Engineer: The target is a bacterial DUF2256 and DUF3253 domain-containing protein: MTPEPKTCRSCGREITWRKKWERNWDEVAYCSAACRSHKISATDRKLEEAIRSLLAARAATSTICPSDAARAVSPDDWRELMEPARRAARRMVDAGEVDITQGGSVVDPSRAKGPIRIRRRP

The starting binder is a nanobody, numbered sequentially along its chain: EVQLLESGGGLVQPGGSLRLSCAASGFTYDFSFDSWVRQAPGKGPEWVSGIFSFSGYTYYADSVKGRFTISRDNSKNTLYLQMNSLRAEDTAVYYCARIDFGTGYYGRYFDYRGQGTLVTVSS

Computed backbone of the complex, before any changes:
Amino acid sequence: MTPEPKTCRSCGREITWRKKWERNWDEVAYCSAACRSHKISATDRKLEEAIRSLLAARAATSTICPSDAARAVSPDDWRELMEPARRAARRMVDAGEVDITQGGSVVDPSRAKGPIRIRRRP
Amino acid sequence: EVQLLESGGGLVQPGGSLRLSCAASGFTYDFSFDSWVRQAPGKGPEWVSGIFSFSGYTYYADSVKGRFTISRDNSKNTLYLQMNSLRAEDTAVYYCARIDFGTGYYGRYFDYRGQGTLVTVSS
Repeated sequence: MTPEPKTCRSCGREITWRKKWERNWDEVAYCSAACRSHKISATDRKLEEAIRSLLAARAATSTICPSDAARAVSPDDWRELMEPARRAARRMVDAGEVDITQGGSVVDPSRAKGPIRIRRRP
Repeated sequence: EVQLLESGGGLVQPGGSLRLSCAASGFTYDFSFDSWVRQAPGKGPEWVSGIFSFSGYTYYADSVKGRFTISRDNSKNTLYLQMNSLRAEDTAVYYCARIDFGTGYYGRYFDYRGQGTLVTVSS
């Protein structure tokens, strides 16, 4: 039997067990060397707080998109923050703070493709 | 400890303008989301507008977009709301509120500070 999946601490995506980890799975926290070398930065924390603040200003059923958080942090360079904002949202799903939705339905953050929305989890 | 004091309210005719101020003190962090929230008689609170302190990026409720402008003077630690083209439905007590990221509290919504400032729009 393979171990249960876990969540990457950097990108928030699922890590599925692989044979290369058979002797150290308990220590695995990142899905890749790139994620392991990427520290959560001050910008990443600002994106998380922007998501929290924007959702706090709205009705509990309202959604925002990742670009709302990206624009809140850096209005002139927000496109460069789109992927960091998506990663922040996925980490916040793992932390139990938000849901990611498509077409009004909650989706699996690791399998979602295309545009997403972020909603406060009650 | 954060302290917020609103001022600038009053009686104004429809189509008129007012500028609200919120003097703030006690902040220990430069990361915040500063907002105006209003409460009309017999109704629940309604978020009006907000500004992120670190980027200056602004947000508005649809009901006020194009008529109200939020701004902040960092040197005076003062939040402003310029209200133009006022309508009877804008009548409310206006409060400033703040989410201070440095506290790390997630589940807290906006706190109303002080007594608020009354805006009455009437012919």

Analyst: Every outcome here is computed from predicted structures; nothing is measured.

Engineer: Would you keep or drop a binder with Phe52 to Ile, Tyr59 to Met and Phe110 to Leu?

Analyst: Drop it; predicted binding suffers badly. In the starting CDR2, Phe52 rests against target Ala50, Ser53, Leu54 and Ala72, while Tyr59 meets target Leu54 and hydrogen-bonds to the Asp68 backbone. CDR3's Phe110 has no stable contact. The variant cannot be placed reliably. Losing the CDR2 rings may be why, but no substitution is isolated.

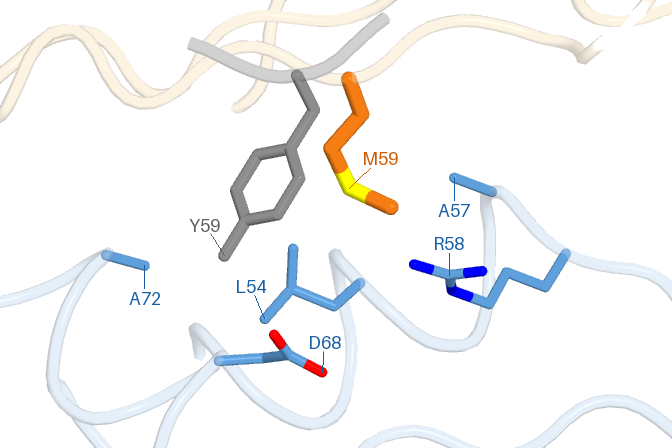
Binder Tyr59 to Met, with the old side chain gray, the new one orange, and target residues including Leu54 and Asp68 blue. Here and below, any dashes link polar atoms that lie close in one sampled model; the text counts only contacts that most of the models share.

Engineer: Might the Ile99 to Arg variant, in CDR3, be expected to bind more poorly?

Analyst: No; it is predicted to bind better, and becomes the running best. Isoleucine only grazes target Ser53 and Ala56, whereas arginine settles against Ser53. Its greater reach and polar tip may suit that serine.

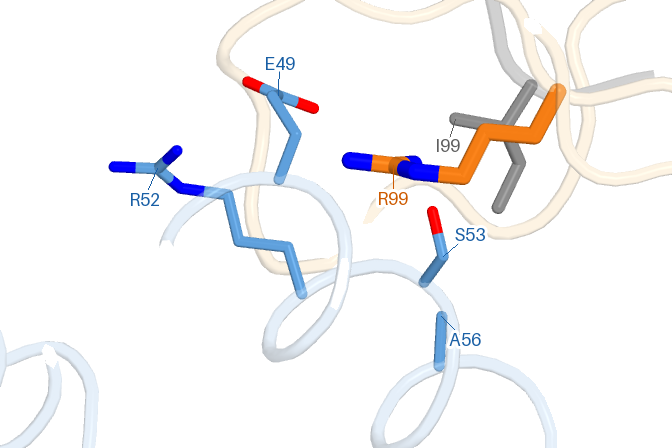
Binder Ile99 to Arg beside target Glu49, Arg52, Ser53 and Ala56.

Engineer: How does Ser55 to Val, in CDR2, change affinity?

Analyst: It is expected to lower it sharply. The serine hydrogen-bonds to the target's Ala72 backbone and touches Pro75. With valine, no dependable binding arrangement emerges, perhaps because it adds branched bulk and lacks the hydroxyl.

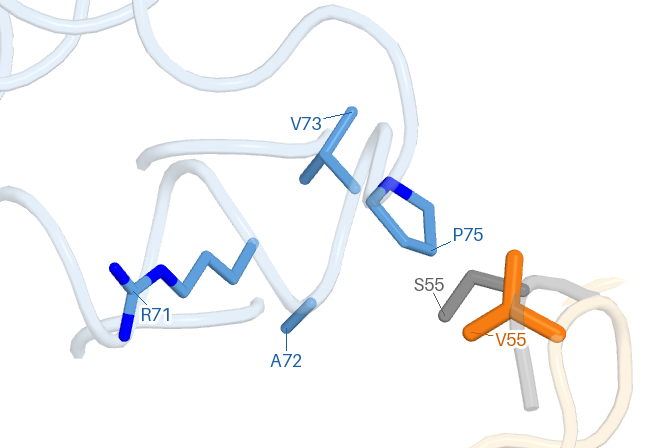
Binder Ser55 to Val near target Ala72 and Pro75.

Engineer: Is the design with Phe33 to Tyr, Tyr59 to Leu and Thr103 to Tyr worse at binding than the running best?

Analyst: Yes, far worse in the prediction. CDR1 position 33 still meets target Ser53, and CDR2 position 59 still meets Leu54, though no longer Asp68. CDR3 position 103 loses its faint touch on target Glu49. The binder shifts, parting its Arg99 from target Ser53 and its Tyr109 from target Ala56. Any of the substitutions could be responsible.

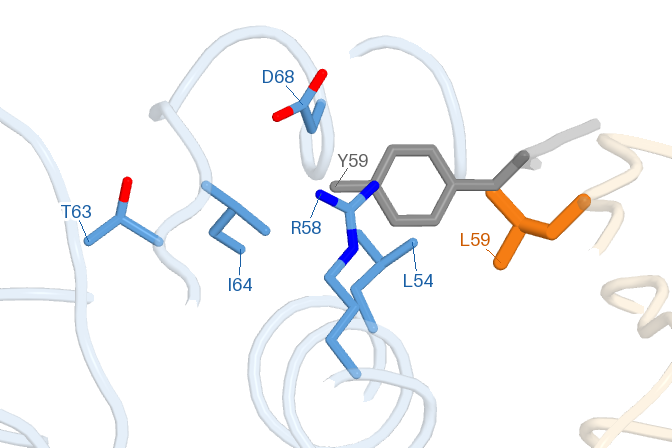
Binder Tyr59 to Leu near target Leu54 and Asp68.

Engineer: Relative to the running best, would Tyr57 to Arg be expected to raise or lower binding?

Analyst: Lower it greatly, by the prediction. This CDR2 ring lies against target Arg71 and Ala72, and the variant has no convincing placement. Replacing a flat ring with a positive charge beside a target arginine plausibly trades packing for repulsion.

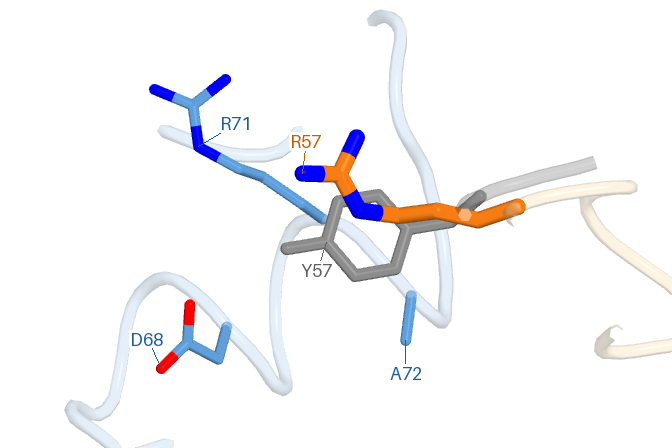
Binder Tyr57 to Arg beside target Asp68, Arg71 and Ala72.

Engineer: Would you keep or drop Phe52 to Ile, Tyr59 to Phe and Phe101 to His together?

Analyst: Drop them; computed binding falls steeply, and the binder's position becomes uncertain. The design alters CDR2 side chains around target Leu54 and a CDR3 ring touching target Lys46 and Glu49. Both designs with Ile52 fare badly, hinting that the binder needs a broad ring there, though neither isolates it.

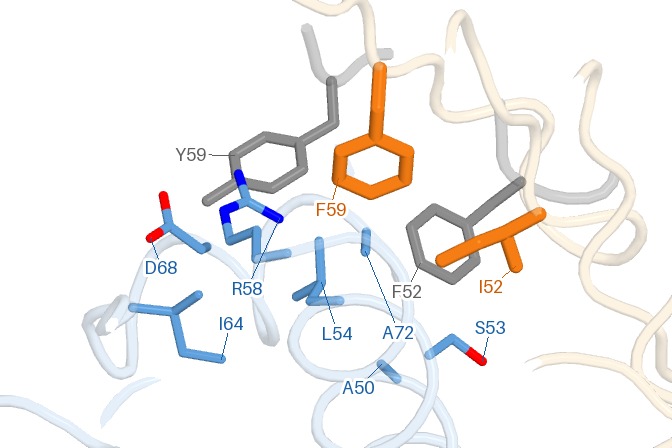
Binder Tyr59 to Phe and Phe52 to Ile around target Ala50, Leu54, Asp68 and Ala72.

Engineer: Might the Ser55 to Tyr variant bind more poorly?

Analyst: Yes, much poorer binding is expected, with no trustworthy complex. Tyrosine has a hydroxyl, but probably holds it too far out to replace serine's bond to the target's Ala72 backbone. Like valine, it may also crowd the site.

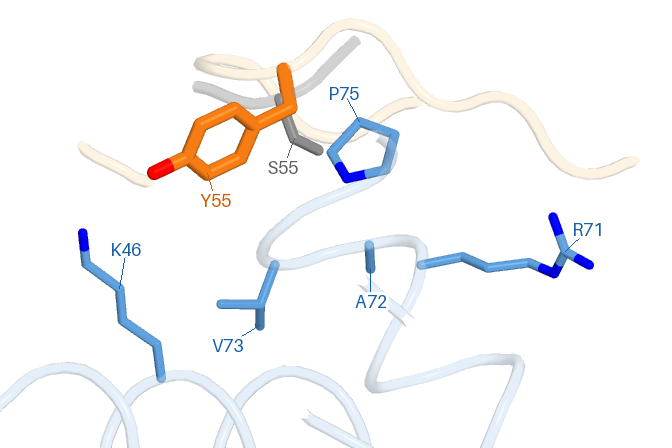
Binder Ser55 to Tyr near target Ala72, Val73 and Pro75.

Engineer: How do Arg99 to Pro and Phe101 to His change affinity?

Analyst: They leave predicted affinity about unchanged, so the running best stays. Proline still touches target Ser53. Histidine loses target Lys46 but hydrogen-bonds to Glu49, and binder Phe110 gains target Ala56 and Ala57. Gains and losses may cancel.

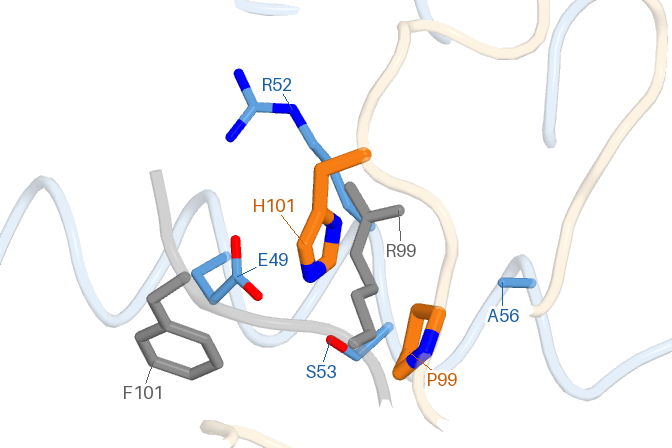
Binder Phe101 to His and Arg99 to Pro near target Glu49 and Ser53, with the old binder laid onto the new pose.

Engineer: Is the design with Ser55 to Asp and Tyr106 to Glu worse than the running best?

Analyst: Yes, modelled binding is far worse, with no reliable fit. Besides replacing the serine bonded to target Ala72, it removes a CDR3 tyrosine that touches target Glu97 and Arg120 and hydrogen-bonds to the Arg121 backbone. Aspartate cannot normally donate serine's hydrogen bond, and glutamate may repel target Glu97; either could matter.

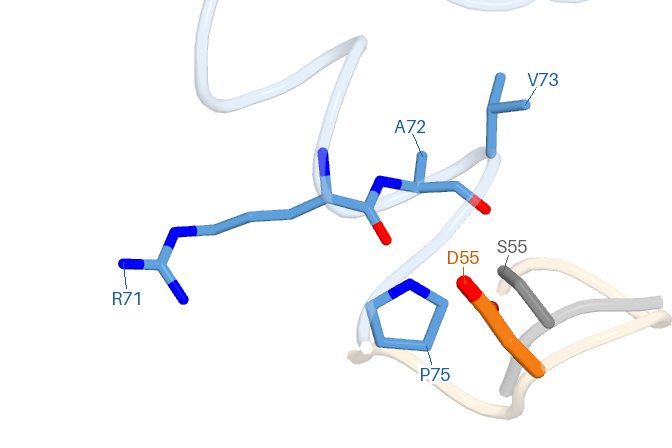
Binder Ser55 to Asp near target Arg71, Ala72 and Pro75.

Engineer: Would Tyr106 to Ser with Arg108 to Tyr raise or lower binding?

Analyst: Raise it, the prediction says, and both join the running best. Binder Ser106 only brushes target Arg52 and Glu97. But where binder Arg108 skimmed target Ala56, Tyr108 nestles against Arg52, Leu55, Ala56 and Arg120 and hydrogen-bonds to the Glu97 backbone. A neutral ring probably suits this arginine-flanked patch better than another positive charge. Binder Arg99 also gains a salt bridge to target Glu49, while nearing the like-charged Arg52.

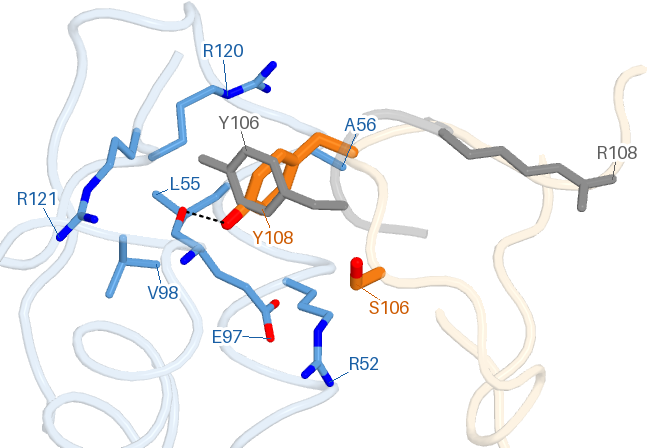
Binder Arg108 to Tyr and Tyr106 to Ser among target Arg52, Leu55, Glu97 and Arg120.

Engineer: Would you keep the Ser106 to Thr variant or drop it?

Analyst: Either way; predicted binding hardly shifts, and serine stays. Threonine makes fuller contact with target Arg52 and Glu97, but the contacts don't explain why that brings no benefit.

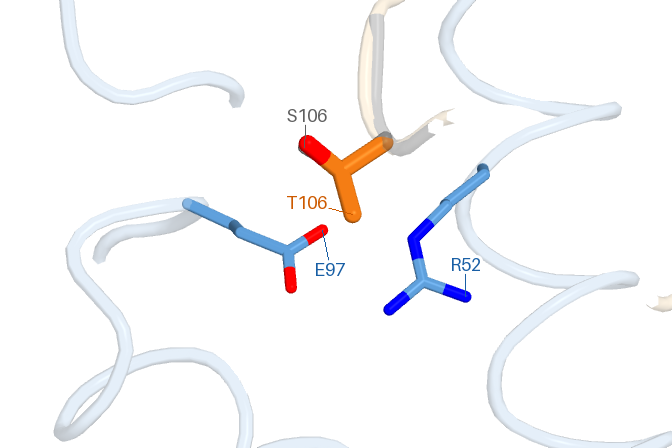
Binder Ser106 to Thr beside target Arg52 and Glu97.

Engineer: Might Phe101 to Tyr with Phe110 to Val bind more poorly?

Analyst: Yes, far poorer binding is expected. Binder Tyr101 hydrogen-bonds to target Ser53 and the Glu49 backbone but leaves Lys46, and binder position 110 loses its light touch on target Ala56. The nanobody moves, and its Arg99 salt bridge breaks. The new hydrogen bonds apparently don't repay that disruption.

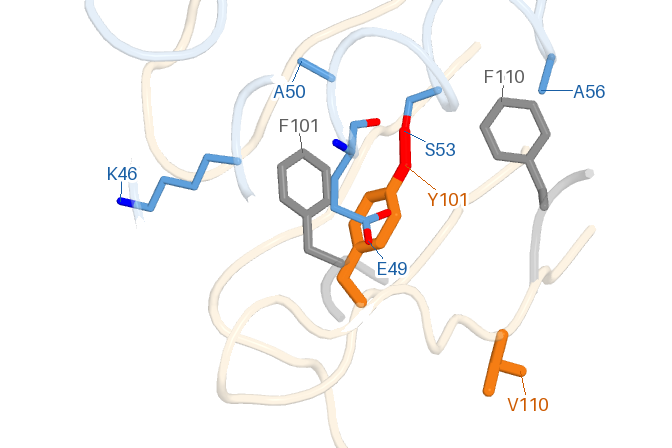
Binder Phe101 to Tyr and Phe110 to Val near target Lys46, Glu49, Ser53 and Ala56.

Engineer: How do Phe31 to Gln and Phe54 to Ile change affinity?

Analyst: They lower computed affinity greatly. CDR1's Phe31 leans on target Lys46, and CDR2's Phe54 on target Val73. Neither replacement holds a contact, and the binder repositions. The rings probably supply reach and nonpolar surface that the replacements lack.

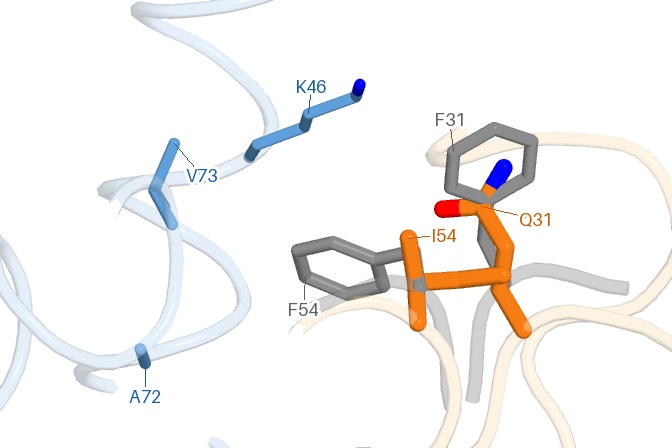
Binder Phe54 to Ile and Phe31 to Gln near target Lys46, Ala72 and Val73.

Engineer: Is the design with Tyr57 to Phe, Tyr59 to Val and Gly102 to Ser worse than the running best?

Analyst: No, predicted binding is better, and all three carry forward. Binder Phe57 retains target Arg71 and Ala72 and adds Pro75, while binder Val59 still reaches target Leu54. CDR3's Ser102 loses glycine's glancing contact with target Glu49. Elsewhere, binder Phe54 gains target Lys46, and binder Tyr105 gains target Glu97. A snugger nonpolar CDR2 may be the reason, but no single substitution can be credited.

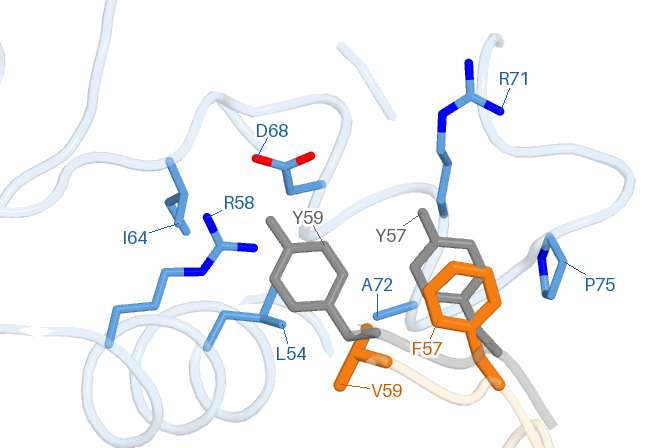
Binder Tyr57 to Phe and Tyr59 to Val beside target Leu54, Arg71, Ala72 and Pro75.

Engineer: Would Tyr105 to Asn, in CDR3, raise or lower binding?

Analyst: Neither; expected binding is similar, and tyrosine stays. Its ring lies against target Arg52 and Glu97, whereas asparagine merely grazes Glu49 and Arg52. Binder Arg99 also loses its salt bridge. The contacts don't explain why these losses cost so little.

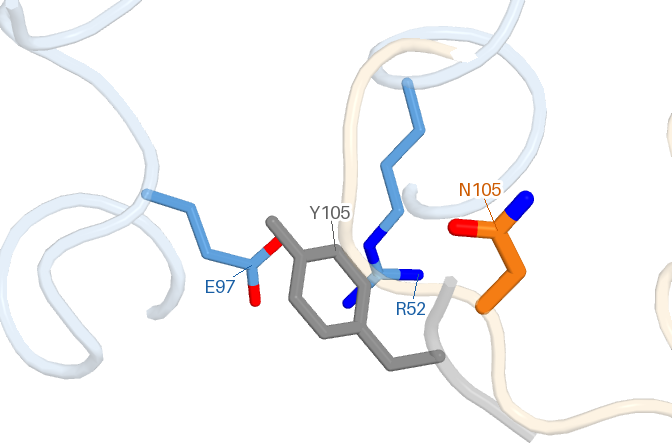
Binder Tyr105 to Asn beside target Arg52 and Glu97.

Engineer: Would you keep or drop Phe33 to Ser, Phe52 to Lys and Tyr108 to Gln together?

Analyst: Drop them; predicted binding suffers severely, and no credible complex emerges. The design removes rings that cover target Ser53, the patch around Leu54 and the patch around Leu55. Lysine would also bring charge to a largely nonpolar spot, though the individual effects can't be separated.

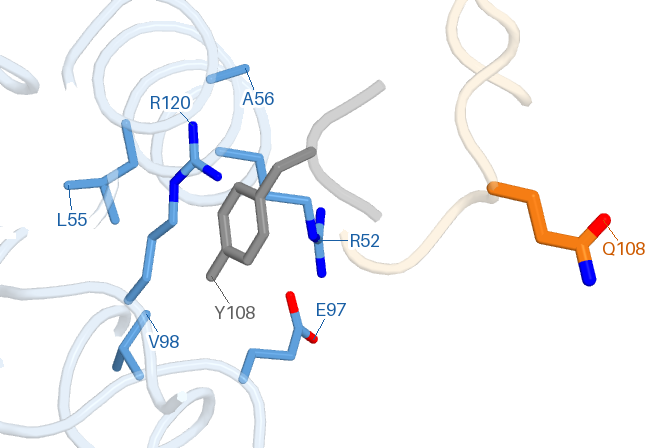
Binder Tyr108 to Gln near target Arg52, Leu55, Glu97 and Arg120, with the variant laid onto the earlier design's pose.

Engineer: Which design is best overall?

Analyst: The one carrying Tyr57 to Phe, Tyr59 to Val, Ile99 to Arg, Gly102 to Ser, Tyr106 to Ser and Arg108 to Tyr. It is predicted to bind far better than the start, in a confidently modelled complex: EVQLLESGGGLVQPGGSLRLSCAASGFTYDFSFDSWVRQAPGKGPEWVSGIFSFSGFTVYADSVKGRFTISRDNSKNTLYLQMNSLRAEDTAVYYCARRDFSTGYSGYYFDYRGQGTLVTVSS

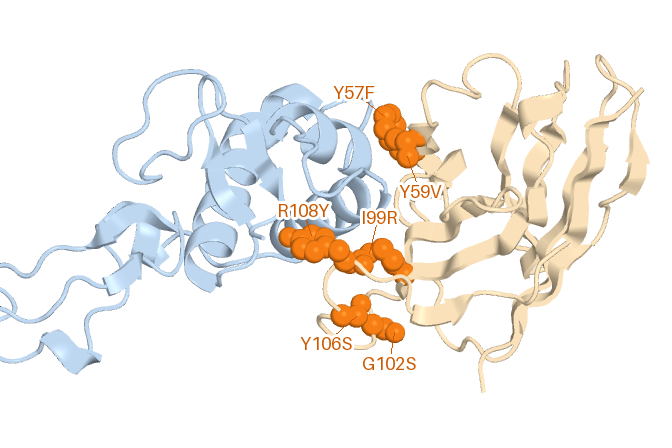
The final complex, with the target pale blue, the binder pale orange and side chains that differ from the start as orange spheres.

Engineer: What does this target want from a binder?

Analyst: The predictions favor aromatic rings against its helices: binder Phe52 over target Ala50, Ser53, Leu54 and Ala72, supported by binder Phe31, Phe33 and Phe54, with a ring at binder 57 against target Arg71. They favor a small serine at binder 55, bonding to the target's Ala72 backbone, and tyrosine at binder 108, between target Arg52 and Arg120. At binder 99, arginine beats isoleucine beside target Ser53, although its salt bridge seems dispensable.

Binder positions 105 and 106 allow some variation, and valine can suffice at 59. The predictions argue against enlarging binder Ser55, putting arginine at 57, stripping several interface rings at once, or accepting new contacts that displace the existing fit.